# A minibinder against bacterial gluconokinase

The starting design, an 81-residue minibinder, sat against bacterial gluconokinase with a three-stranded sheet and its second helix. No lab measurement was made: every structure and outcome here was computed by a predictive model.

Target sequence: MGVSGSGKSTVGALLAARLGVDYAEGDEFHPPANVAKMSAGIPLTDADRTPWLDLIATWLTAHRERGGVVSCSALKRSYRDRLRAAAPEAFFLHLAADRAELMARMTGRAGHFMPASLLDSQLAALEPLTVEEKGTTLDATRAPAELVDEALGALV

Starting binder sequence: QSAYEEEPLEKWEAENGVVYVLRLRRGDKVEEVPYYEAPEETEEQKELRELFEKLKNAENEEEFQRLKKEYMRKFRSLYIQ

This is the structural model for those sequences.
Amino acid sequence: MGVSGSGKSTVGALLAARLGVDYAEGDEFHPPANVAKMSAGIPLTDADRTPWLDLIATWLTAHRERGGVVSCSALKRSYRDRLRAAAPEAFFLHLAADRAELMARMTGRAGHFMPASLLDSQLAALEPLTVEEKGTTLDATRAPAELVDEALGALV
Amino acid sequence: QSAYEEEPLEKWEAENGVVYVLRLRRGDKVEEVPYYEAPEETEEQKELRELFEKLKNAENEEEFQRLKKEYMRKFRSLYIQ
């Protein structure tokens, strides 16, 4: 999990390859209505995200025995709780970065200050992993290969 | 072969167009896809619309699913990312 620009898809795909398991891009699970709404510039509600989270949960259940990695912007605890209800052994890898580092990546995009407002919105919605949640938080500023090595160590 | 028949289920007004959720039906097969309608289309939007027409005219389920995957990826690239 992580905000936009955190590297969750890159790290997720590498981790799946190292484990020899399937990888899924979580944003591709959005139903057509969510995709249409987002393309119109309309924010999704928690109700809109329910079918999206349920599709991800179904994928996780189907990969319970063989294993799998899914990238997901499950920023809120309630979203993680829904996924965990379907996949109780799910391990959450949070790729975290300082606001300053993420803002530095956003310089040079012309025409919109949306990167700053989008980033602040995502950071405001972010609920960090709690001590009772199975998972770990890693520094997203590190190289993807190093993040994968750390993730593998945390899973043992 | 007959093309999939389309039926709009929902619509959303965007700043530069209208976005539909379209139901595509052929016999007992039903699929839903987003469709962005703009009053003036860029070349990329025209390419996406041409891909949508190929999707409606898919000859079999395997071709339909392949074209749908391609269509959805291009749609998200143009309008979401």
């Amino acid at each position: 999990m992580g905000v936009s620009g955190s590297g969750k898809s890159t790290v997720g795909a590498l981790l799946a390859a190292r484990l020899g398991v399937d990888y899924a891009e979580g944003d591709e699970f959005h139903p057509p209505a969510n995709v249409a709404k987002m393309s119109a510039g309309i924010p999704l509600t928690d109700a809109d995200r329910t079918p999206w989270l349920d599709l991800i949960a179904t994928w996780l259940t189907a990969h319970r025995e063989r294993g799998g990695v899914v990238s997901c912007s499950a920023l809120k605890r309630s979203y993680r709780d829904r996924l965990r209800a379907a996949a109780p052994e799910a391990f959450f890898l949070h790729l975290a970065a300082d606001r300053a580092e993420l803002m530095a990546r956003m310089t040079g995009r012309a025409g919109h200050f949306m990167p700053a407002s989008l980033l602040d919105s995502q950071l405001a919605a972010l609920e960090p992993l709690t001590v009772e949640e199975k998972g770990t938080t890693l520094d997203a500023t590190r190289a993807p290969a190093e993040l994968v090595d750390e993730a593998l160590g945390a899973l043992v | 072969q007959s093309a999939y028949e389309e039926e709009p289920l929902e619509k959303w007004e965007a700043e530069n167009g209208v976005v539909y959720v379209l139901r595509l039906r052929r016999g007992d097969k039903v699929e839903e896809v987003p469709y962005y309608e703009a009053p003036e289309e860029t070349e990329e939007q025209k390419e996406l619309r041409e891909l949508f027409e190929k999707l409606k005219n898919a000859e079999n389920e395997e071709e339909f699913q392949r074209l749908k995957k391609e269509y959805m990826r291009k749609f998200r690239s143009l309008y979401i990312q």

The binder's sheet covered the target stretch from Pro32 to Ile42, much of it a helix rich in alanine. The binder's second helix met target Val35, Met38 and Ser39, and its Arg76 formed a salt bridge with target Glu28. Each mutant was made from the baseline, the best design up to that point, and compared with it. Edited residues always belong to the binder.

## The second helix and the sheet

The first mutant had threonine in place of Tyr79 and was less likely to bind, by the model. The tyrosine had rested against target Ser39. The mutant could not be placed reliably on the target, so its contacts offered no explanation.

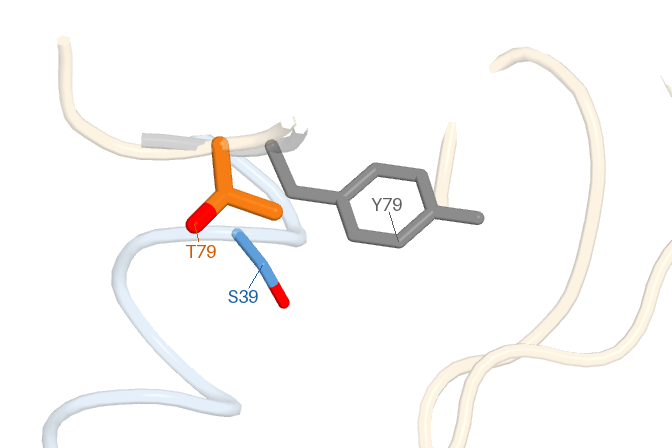
Threonine in place of Tyr79 near target Ser39, with the mutant laid onto the earlier pose, the old side chain gray, the new one orange and the target blue. These views use one predicted model apiece and draw its polar contacts as dashes; a bond that most other predictions lack is treated as absent in the text.

Aspartate in place of Asn16, with arginine in place of Glu37, left predicted affinity about level. Neither position held a steady contact before or after, which probably explains why even a charge reversal was tolerated. The baseline stayed.

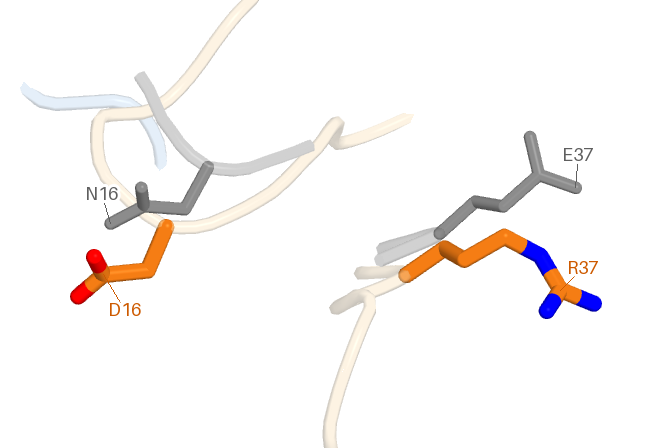
Aspartate in place of Asn16 and arginine in place of Glu37, with no target residue close enough to draw.

With phenylalanine in place of Trp12 and lysine in place of Pro39, predicted affinity rose. The smaller ring kept tryptophan's contacts with target Ala36, Lys37 and Ile42, a patch of methyl groups and hydrocarbon chains suited to an aromatic face. Position 39, in a loop, stayed clear of the target. The contacts did not reveal which edit helped, and both entered the baseline.

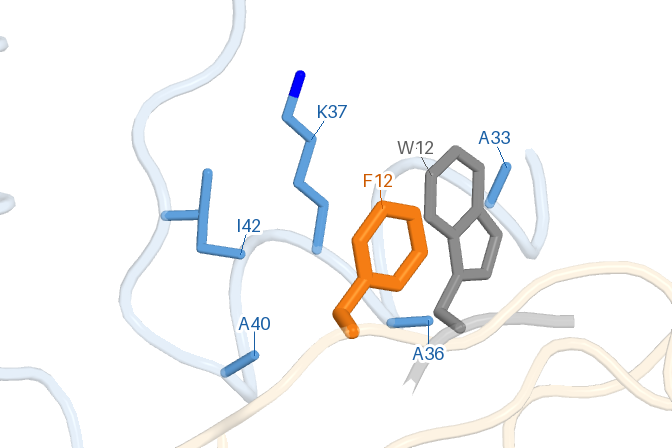
Phenylalanine in place of Trp12, with target Ala33, Ala36, Lys37, Ala40 and Ile42.

Glutamine in place of Ala14 was predicted to impair binding severely. Alanine had lain against target Ala40, whereas the mutant had no dependable pose. A long polar side chain may have been hard to fit where a methyl group had sufficed.

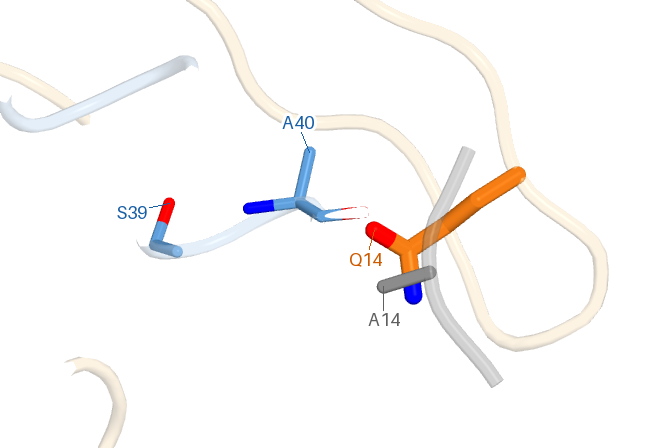
Glutamine in place of Ala14, beside target Ser39 and Ala40.

Leucine in place of Ala14 scored below the baseline too, though less drastically. Leucine still reached target Ala40, but binder Val19 lost its contact with that residue. Since a nonpolar replacement also suffered, size seemed to matter here, and alanine was kept.

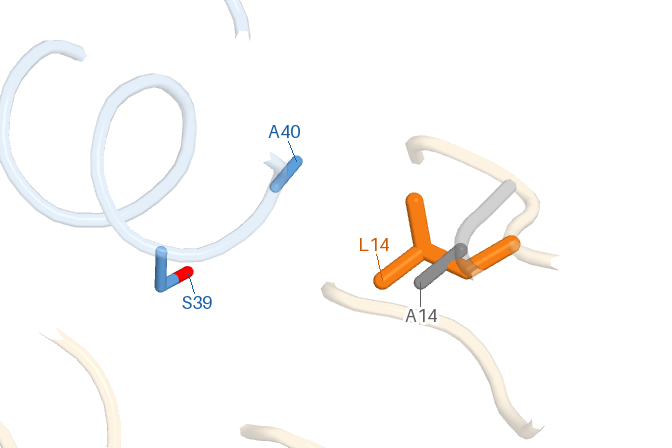
Leucine in place of Ala14 near target Ser39 and Ala40, with the old binder laid onto the new pose.

## Around target Glu28 and the alanine-rich helix

The mutant with isoleucine in place of Arg76 was expected to be a much stronger binder. In the baseline, arginine had leaned on target Glu28; isoleucine lay against both Asp27 and Glu28. Binder Arg73 now reached target Glu28, binder Glu44 met target Gly111, and binder Ile80 gained a backbone hydrogen bond to target Ser4.

An acidic patch might seem to call for arginine, but acidic side chains also have hydrocarbon stems. A compact nonpolar residue probably fitted against these and let the helix settle across more of the target. The edit was carried forward.

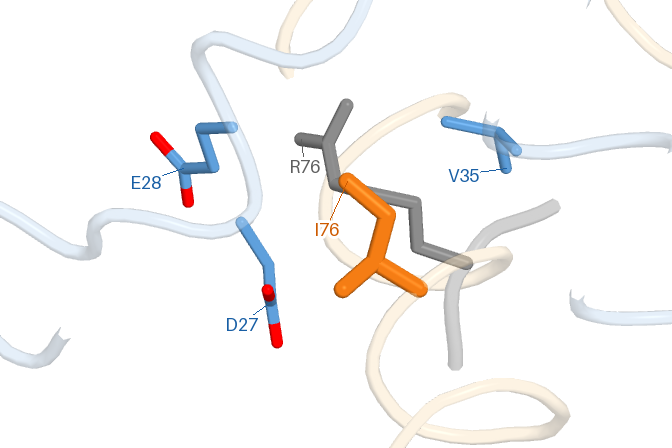
Isoleucine in place of Arg76, with target Asp27, Glu28 and Val35.

Tyrosine in place of Phe12 and phenylalanine in place of Val21 together made no clear difference to predicted binding. Tyrosine kept the contacts with target Ala36, Lys37 and Ile42 and added Ala40, while position 21 still covered target Pro32 and Ala33. Both sites apparently had room for more bulk, but neither edit was adopted.

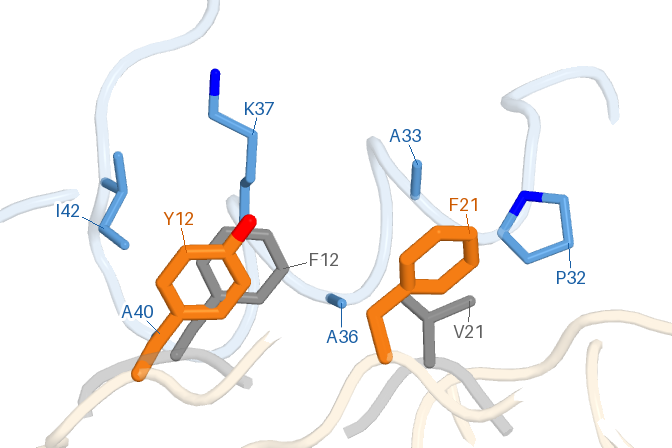
Tyrosine in place of Phe12 and phenylalanine in place of Val21, with target Pro32, Ala33, Ala36, Lys37, Ala40 and Ile42.

Valine in place of Tyr79 lowered predicted affinity. Tyrosine by now touched target Ser39 and Phe113, and valine kept both and added Met38. However, binder Met72 and Ile80 lost target Val35, and binder Glu32 lost target Pro32. Despite fresh contacts near the binder's C terminus, the smaller side chain may have seated the helix less well.

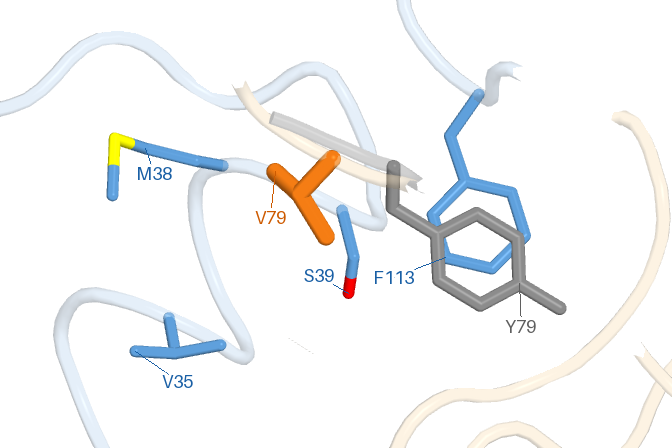
Valine in place of Tyr79, with target Val35, Met38, Ser39 and Phe113.

A mutant carrying aspartate in place of Phe12 and leucine in place of Val33 was less likely to bind, by the model. Aspartate retained target Ile42 but lost Ala36 and Lys37, while position 33 only grazed target Pro32 in either form. The missing ring was the likelier cause: a short, charged side chain covers nonpolar surface poorly, even with a lysine nearby.

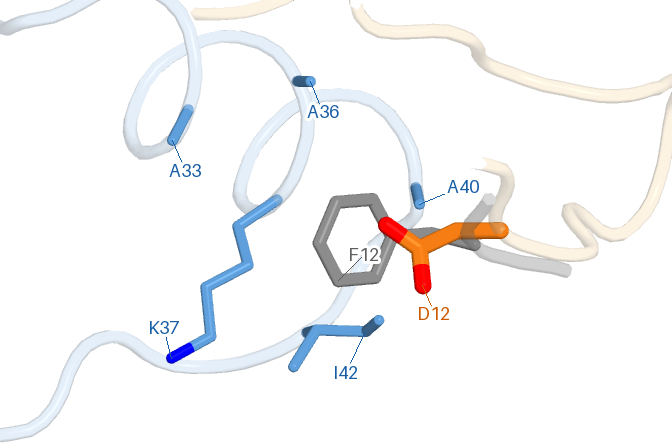
Aspartate in place of Phe12, with target Ala33, Ala36, Lys37, Ala40 and Ile42.

## The binder's C terminus and the target loop around Phe113

Predicted affinity fell sharply with valine in place of Ile76 and tyrosine in place of Gln81. Valine, one carbon shorter, lost target Asp27 and Glu28 and merely brushed Val35. Binder Arg73 also slipped off target Glu28. Tyrosine preserved glutamine's hydrogen bonds to target Glu25 and Asp27 and made backbone hydrogen bonds with target Arg109 and His112. That pattern pointed toward position 76, although the edits were not tested apart.

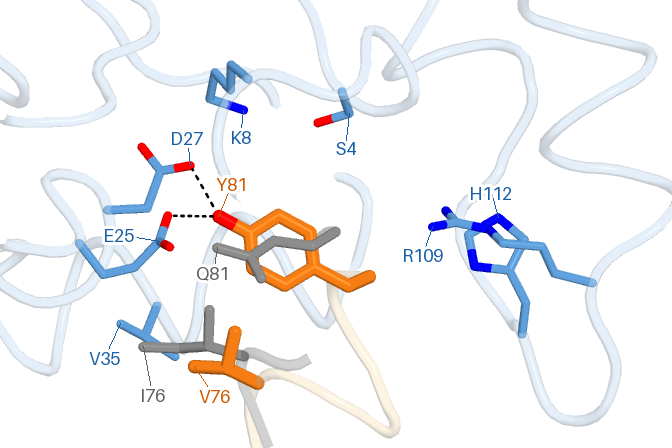
Tyrosine in place of Gln81 and valine in place of Ile76, with target Ser4, Lys8, Glu25, Asp27, Val35, Arg109 and His112.

Glycine in place of Val33, paired with isoleucine in place of Leu78, was predicted to impair binding. Position 33 remained marginal to target Pro32. Isoleucine kept the backbone-to-backbone hydrogen bond with target Phe113 but lost leucine's close fit against Gly111 and Phe113. Branching nearer the backbone may have spoiled that fit, and glycine could also have loosened the binder's strand.

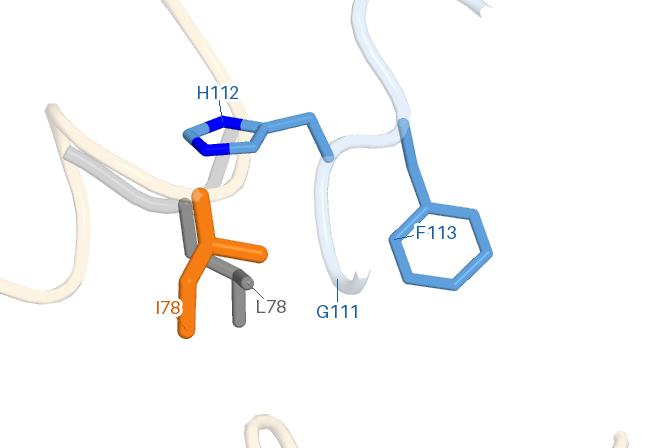
Isoleucine in place of Leu78, with target Gly111, His112 and Phe113.

Proline in place of Arg73 and asparagine in place of Gln81 gave what was expected to be a weaker binder. Proline still touched target Glu28 but could not form the salt bridge, and it tends to distort helices. The shorter asparagine lost the hydrogen bonds to target Glu25 and Asp27, making a backbone hydrogen bond with His112 instead. Either loss could have been responsible.

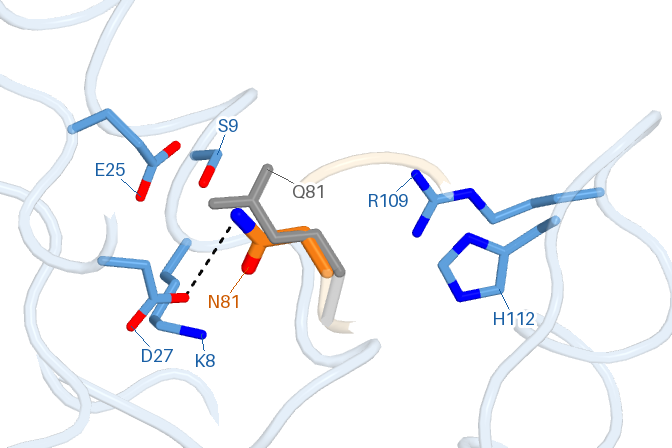
Asparagine in place of Gln81, with target Lys8, Ser9, Glu25, Asp27, Arg109 and His112.

The mutant with proline in place of Ser2 and threonine in place of Tyr79 scored above the baseline, and both edits were retained. Position 2 had no steady target contact in either form. Threonine kept target Ser39 and Phe113 and added a hydrogen bond to Ser39, which valine, similar in shape but lacking a hydroxyl, had not made. Binder Ile80 traded target Val35 for Asp27 and Leu118.

The same threonine had scored below the starting design when tried alone. Its value may have depended on the intervening edits, such as Ile76, though a contribution from Pro2 could not be excluded.

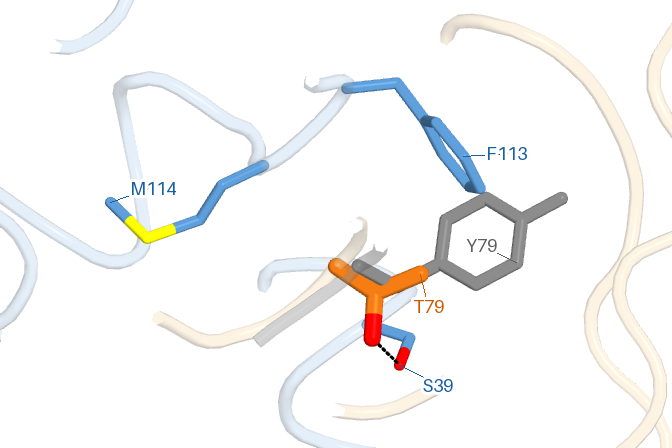
Threonine in place of Tyr79, with target Ser39, Phe113 and Met114.

Tyrosine in place of Ile76, together with lysine in place of Ser77, made the design far less likely to bind, by the model. Tyrosine touched the same target residues as isoleucine: Asp27, Glu28 and Val35. Position 77 kept its backbone hydrogen bond with target His112 but lost the one with Arg109, and binder Ile80 lost target Leu118. These modest changes did not fully explain the drop, though the larger side chains may have crowded the site.

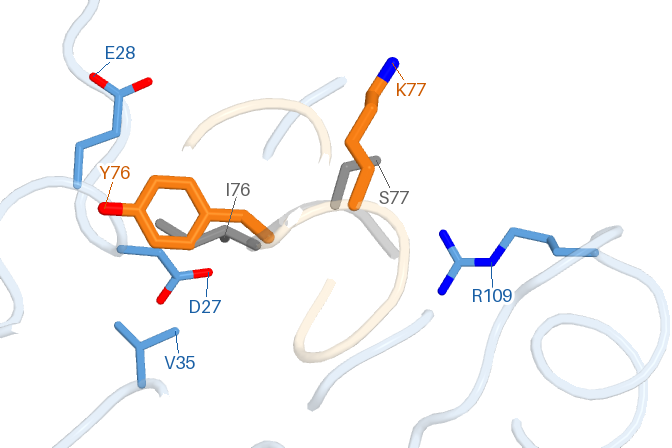
Tyrosine in place of Ile76 and lysine in place of Ser77, with target Asp27, Glu28, Val35 and Arg109.

## The sheet and both binder helices

With serine in place of Ala3 and isoleucine in place of Val19, the design scored about the same as the baseline, which stayed. Position 3 lay off the interface. Isoleucine covered target Ala36, Ser39 and Ala40 just as valine had, so its extra carbon seemed to add little.

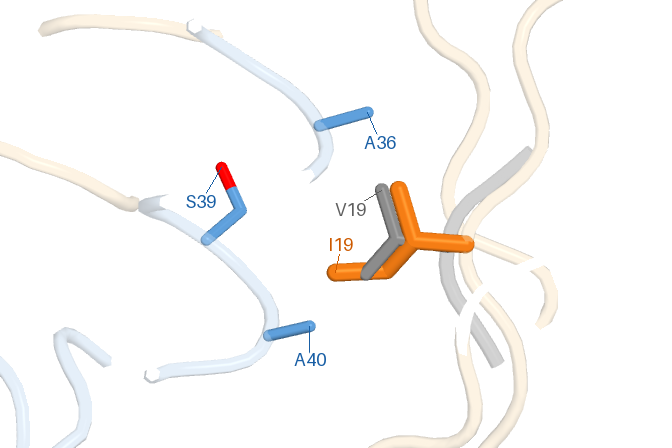
Isoleucine in place of Val19, with target Ala36, Ser39 and Ala40.

Valine in place of Glu44 and serine in place of Arg73 reduced predicted affinity. Glutamate had reached from the binder's first helix to target Ala110 and Gly111, whereas the shorter valine made no steady contact. Serine replaced the salt bridge to target Glu28 with a hydrogen bond, and binder Thr79 lost its hydrogen bond to target Ser39. Reach and charge may both have mattered.

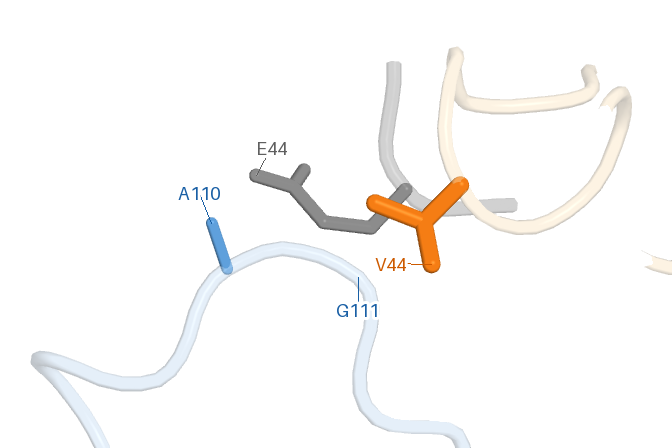
Valine in place of Glu44, with target Ala110 and Gly111.

A much weaker binder was expected from lysine in place of Glu44 combined with alanine in place of Ile80. Lysine only skimmed target Ala110 and Gly111. Isoleucine had nestled against target Asp27, Met38 and Leu118 and made a backbone hydrogen bond with Ser4; alanine lost these and touched Met114 instead. Binder Thr79 again lost its hydrogen bond. Removing a hydrophobic anchor was a plausible cause, though the charge reversal may have contributed.

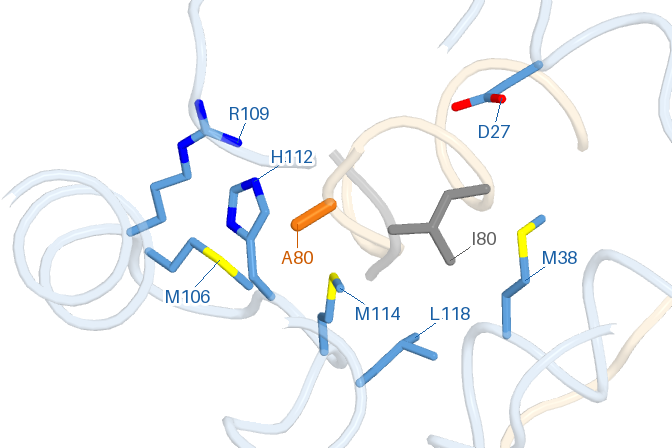
Alanine in place of Ile80, with target Asp27, Met38, Met106, Arg109, His112, Met114 and Leu118.

Asparagine in place of Gln45 left predicted affinity essentially unchanged and was not kept. Both amides lay against target Phe113, suggesting that this contact did not depend on exact side-chain length.

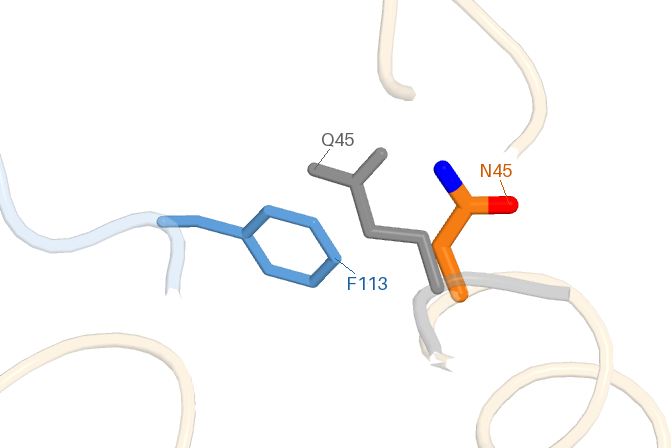
Asparagine in place of Gln45, beside target Phe113.

Valine in place of Ala14, with asparagine in place of Arg73, scored below the baseline. Valine still met target Ala40, but asparagine gave up the salt bridge and scarcely reached target Glu28. Extra bulk at position 14 and the lost charge at position 73 both echoed earlier mutants, and their effects could not be separated.

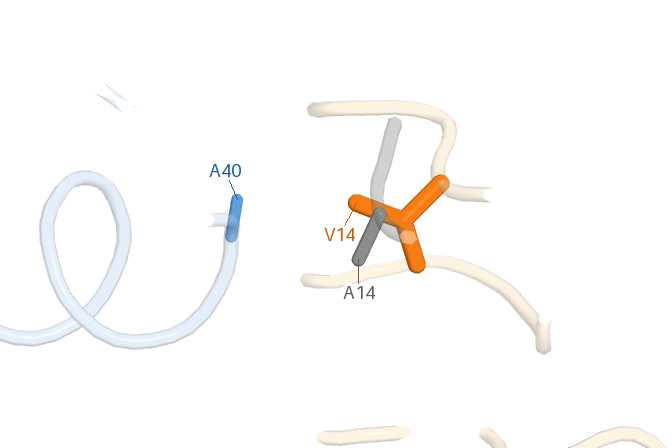
Valine in place of Ala14, beside target Ala40.

## What the target asks of a binder

The best design was the mutant that introduced Pro2 and Thr79, carrying Phe12, Lys39 and Ile76 from earlier baselines. It scored far above the start, with a confidently predicted interface.

Final binder sequence: QPAYEEEPLEKFEAENGVVYVLRLRRGDKVEEVPYYEAKEETEEQKELRELFEKLKNAENEEEFQRLKKEYMRKFISLTIQ

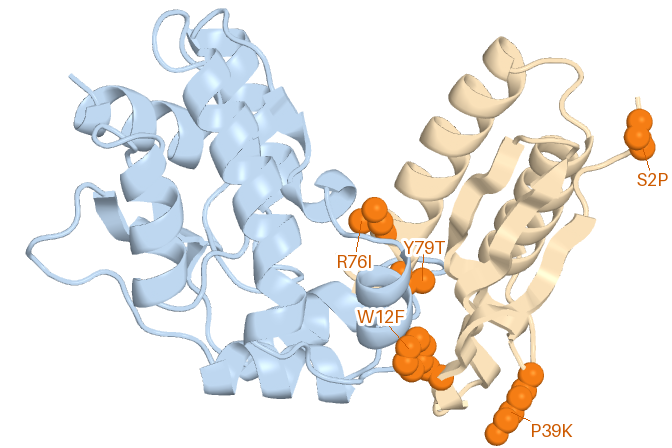
The final complex, with the target pale blue, the binder pale orange and side chains that differ from the start as orange spheres.

Against the target's alanine-rich helix, the predictions favored a nonpolar sheet face: an aromatic ring at binder position 12, a small alanine at 14, and hydrophobic side chains at 19 and 21. They disfavored extra bulk at 14 and, less certainly, aspartate at 12.

On the binder's second helix, the clearest predicted gain came from isoleucine at 76, against target Asp27, Glu28 and Val35. Paired edits suggested avoiding valine or tyrosine there. They also favored keeping binder Arg73 for its salt bridge to target Glu28, Leu78 against target Phe113, and Ile80 against target Met38 and Leu118. Threonine at 79, hydrogen-bonded to target Ser39, was favored only in the later setting.

At the margins, the predictions leaned toward binder Glu44 beside target Ala110 and Gly111, and toward a residue at 81 long enough to hydrogen-bond with target Glu25 and Asp27. Mutants that shortened these side chains or removed the charge at 73 were all expected to bind more weakly, although each also carried another edit.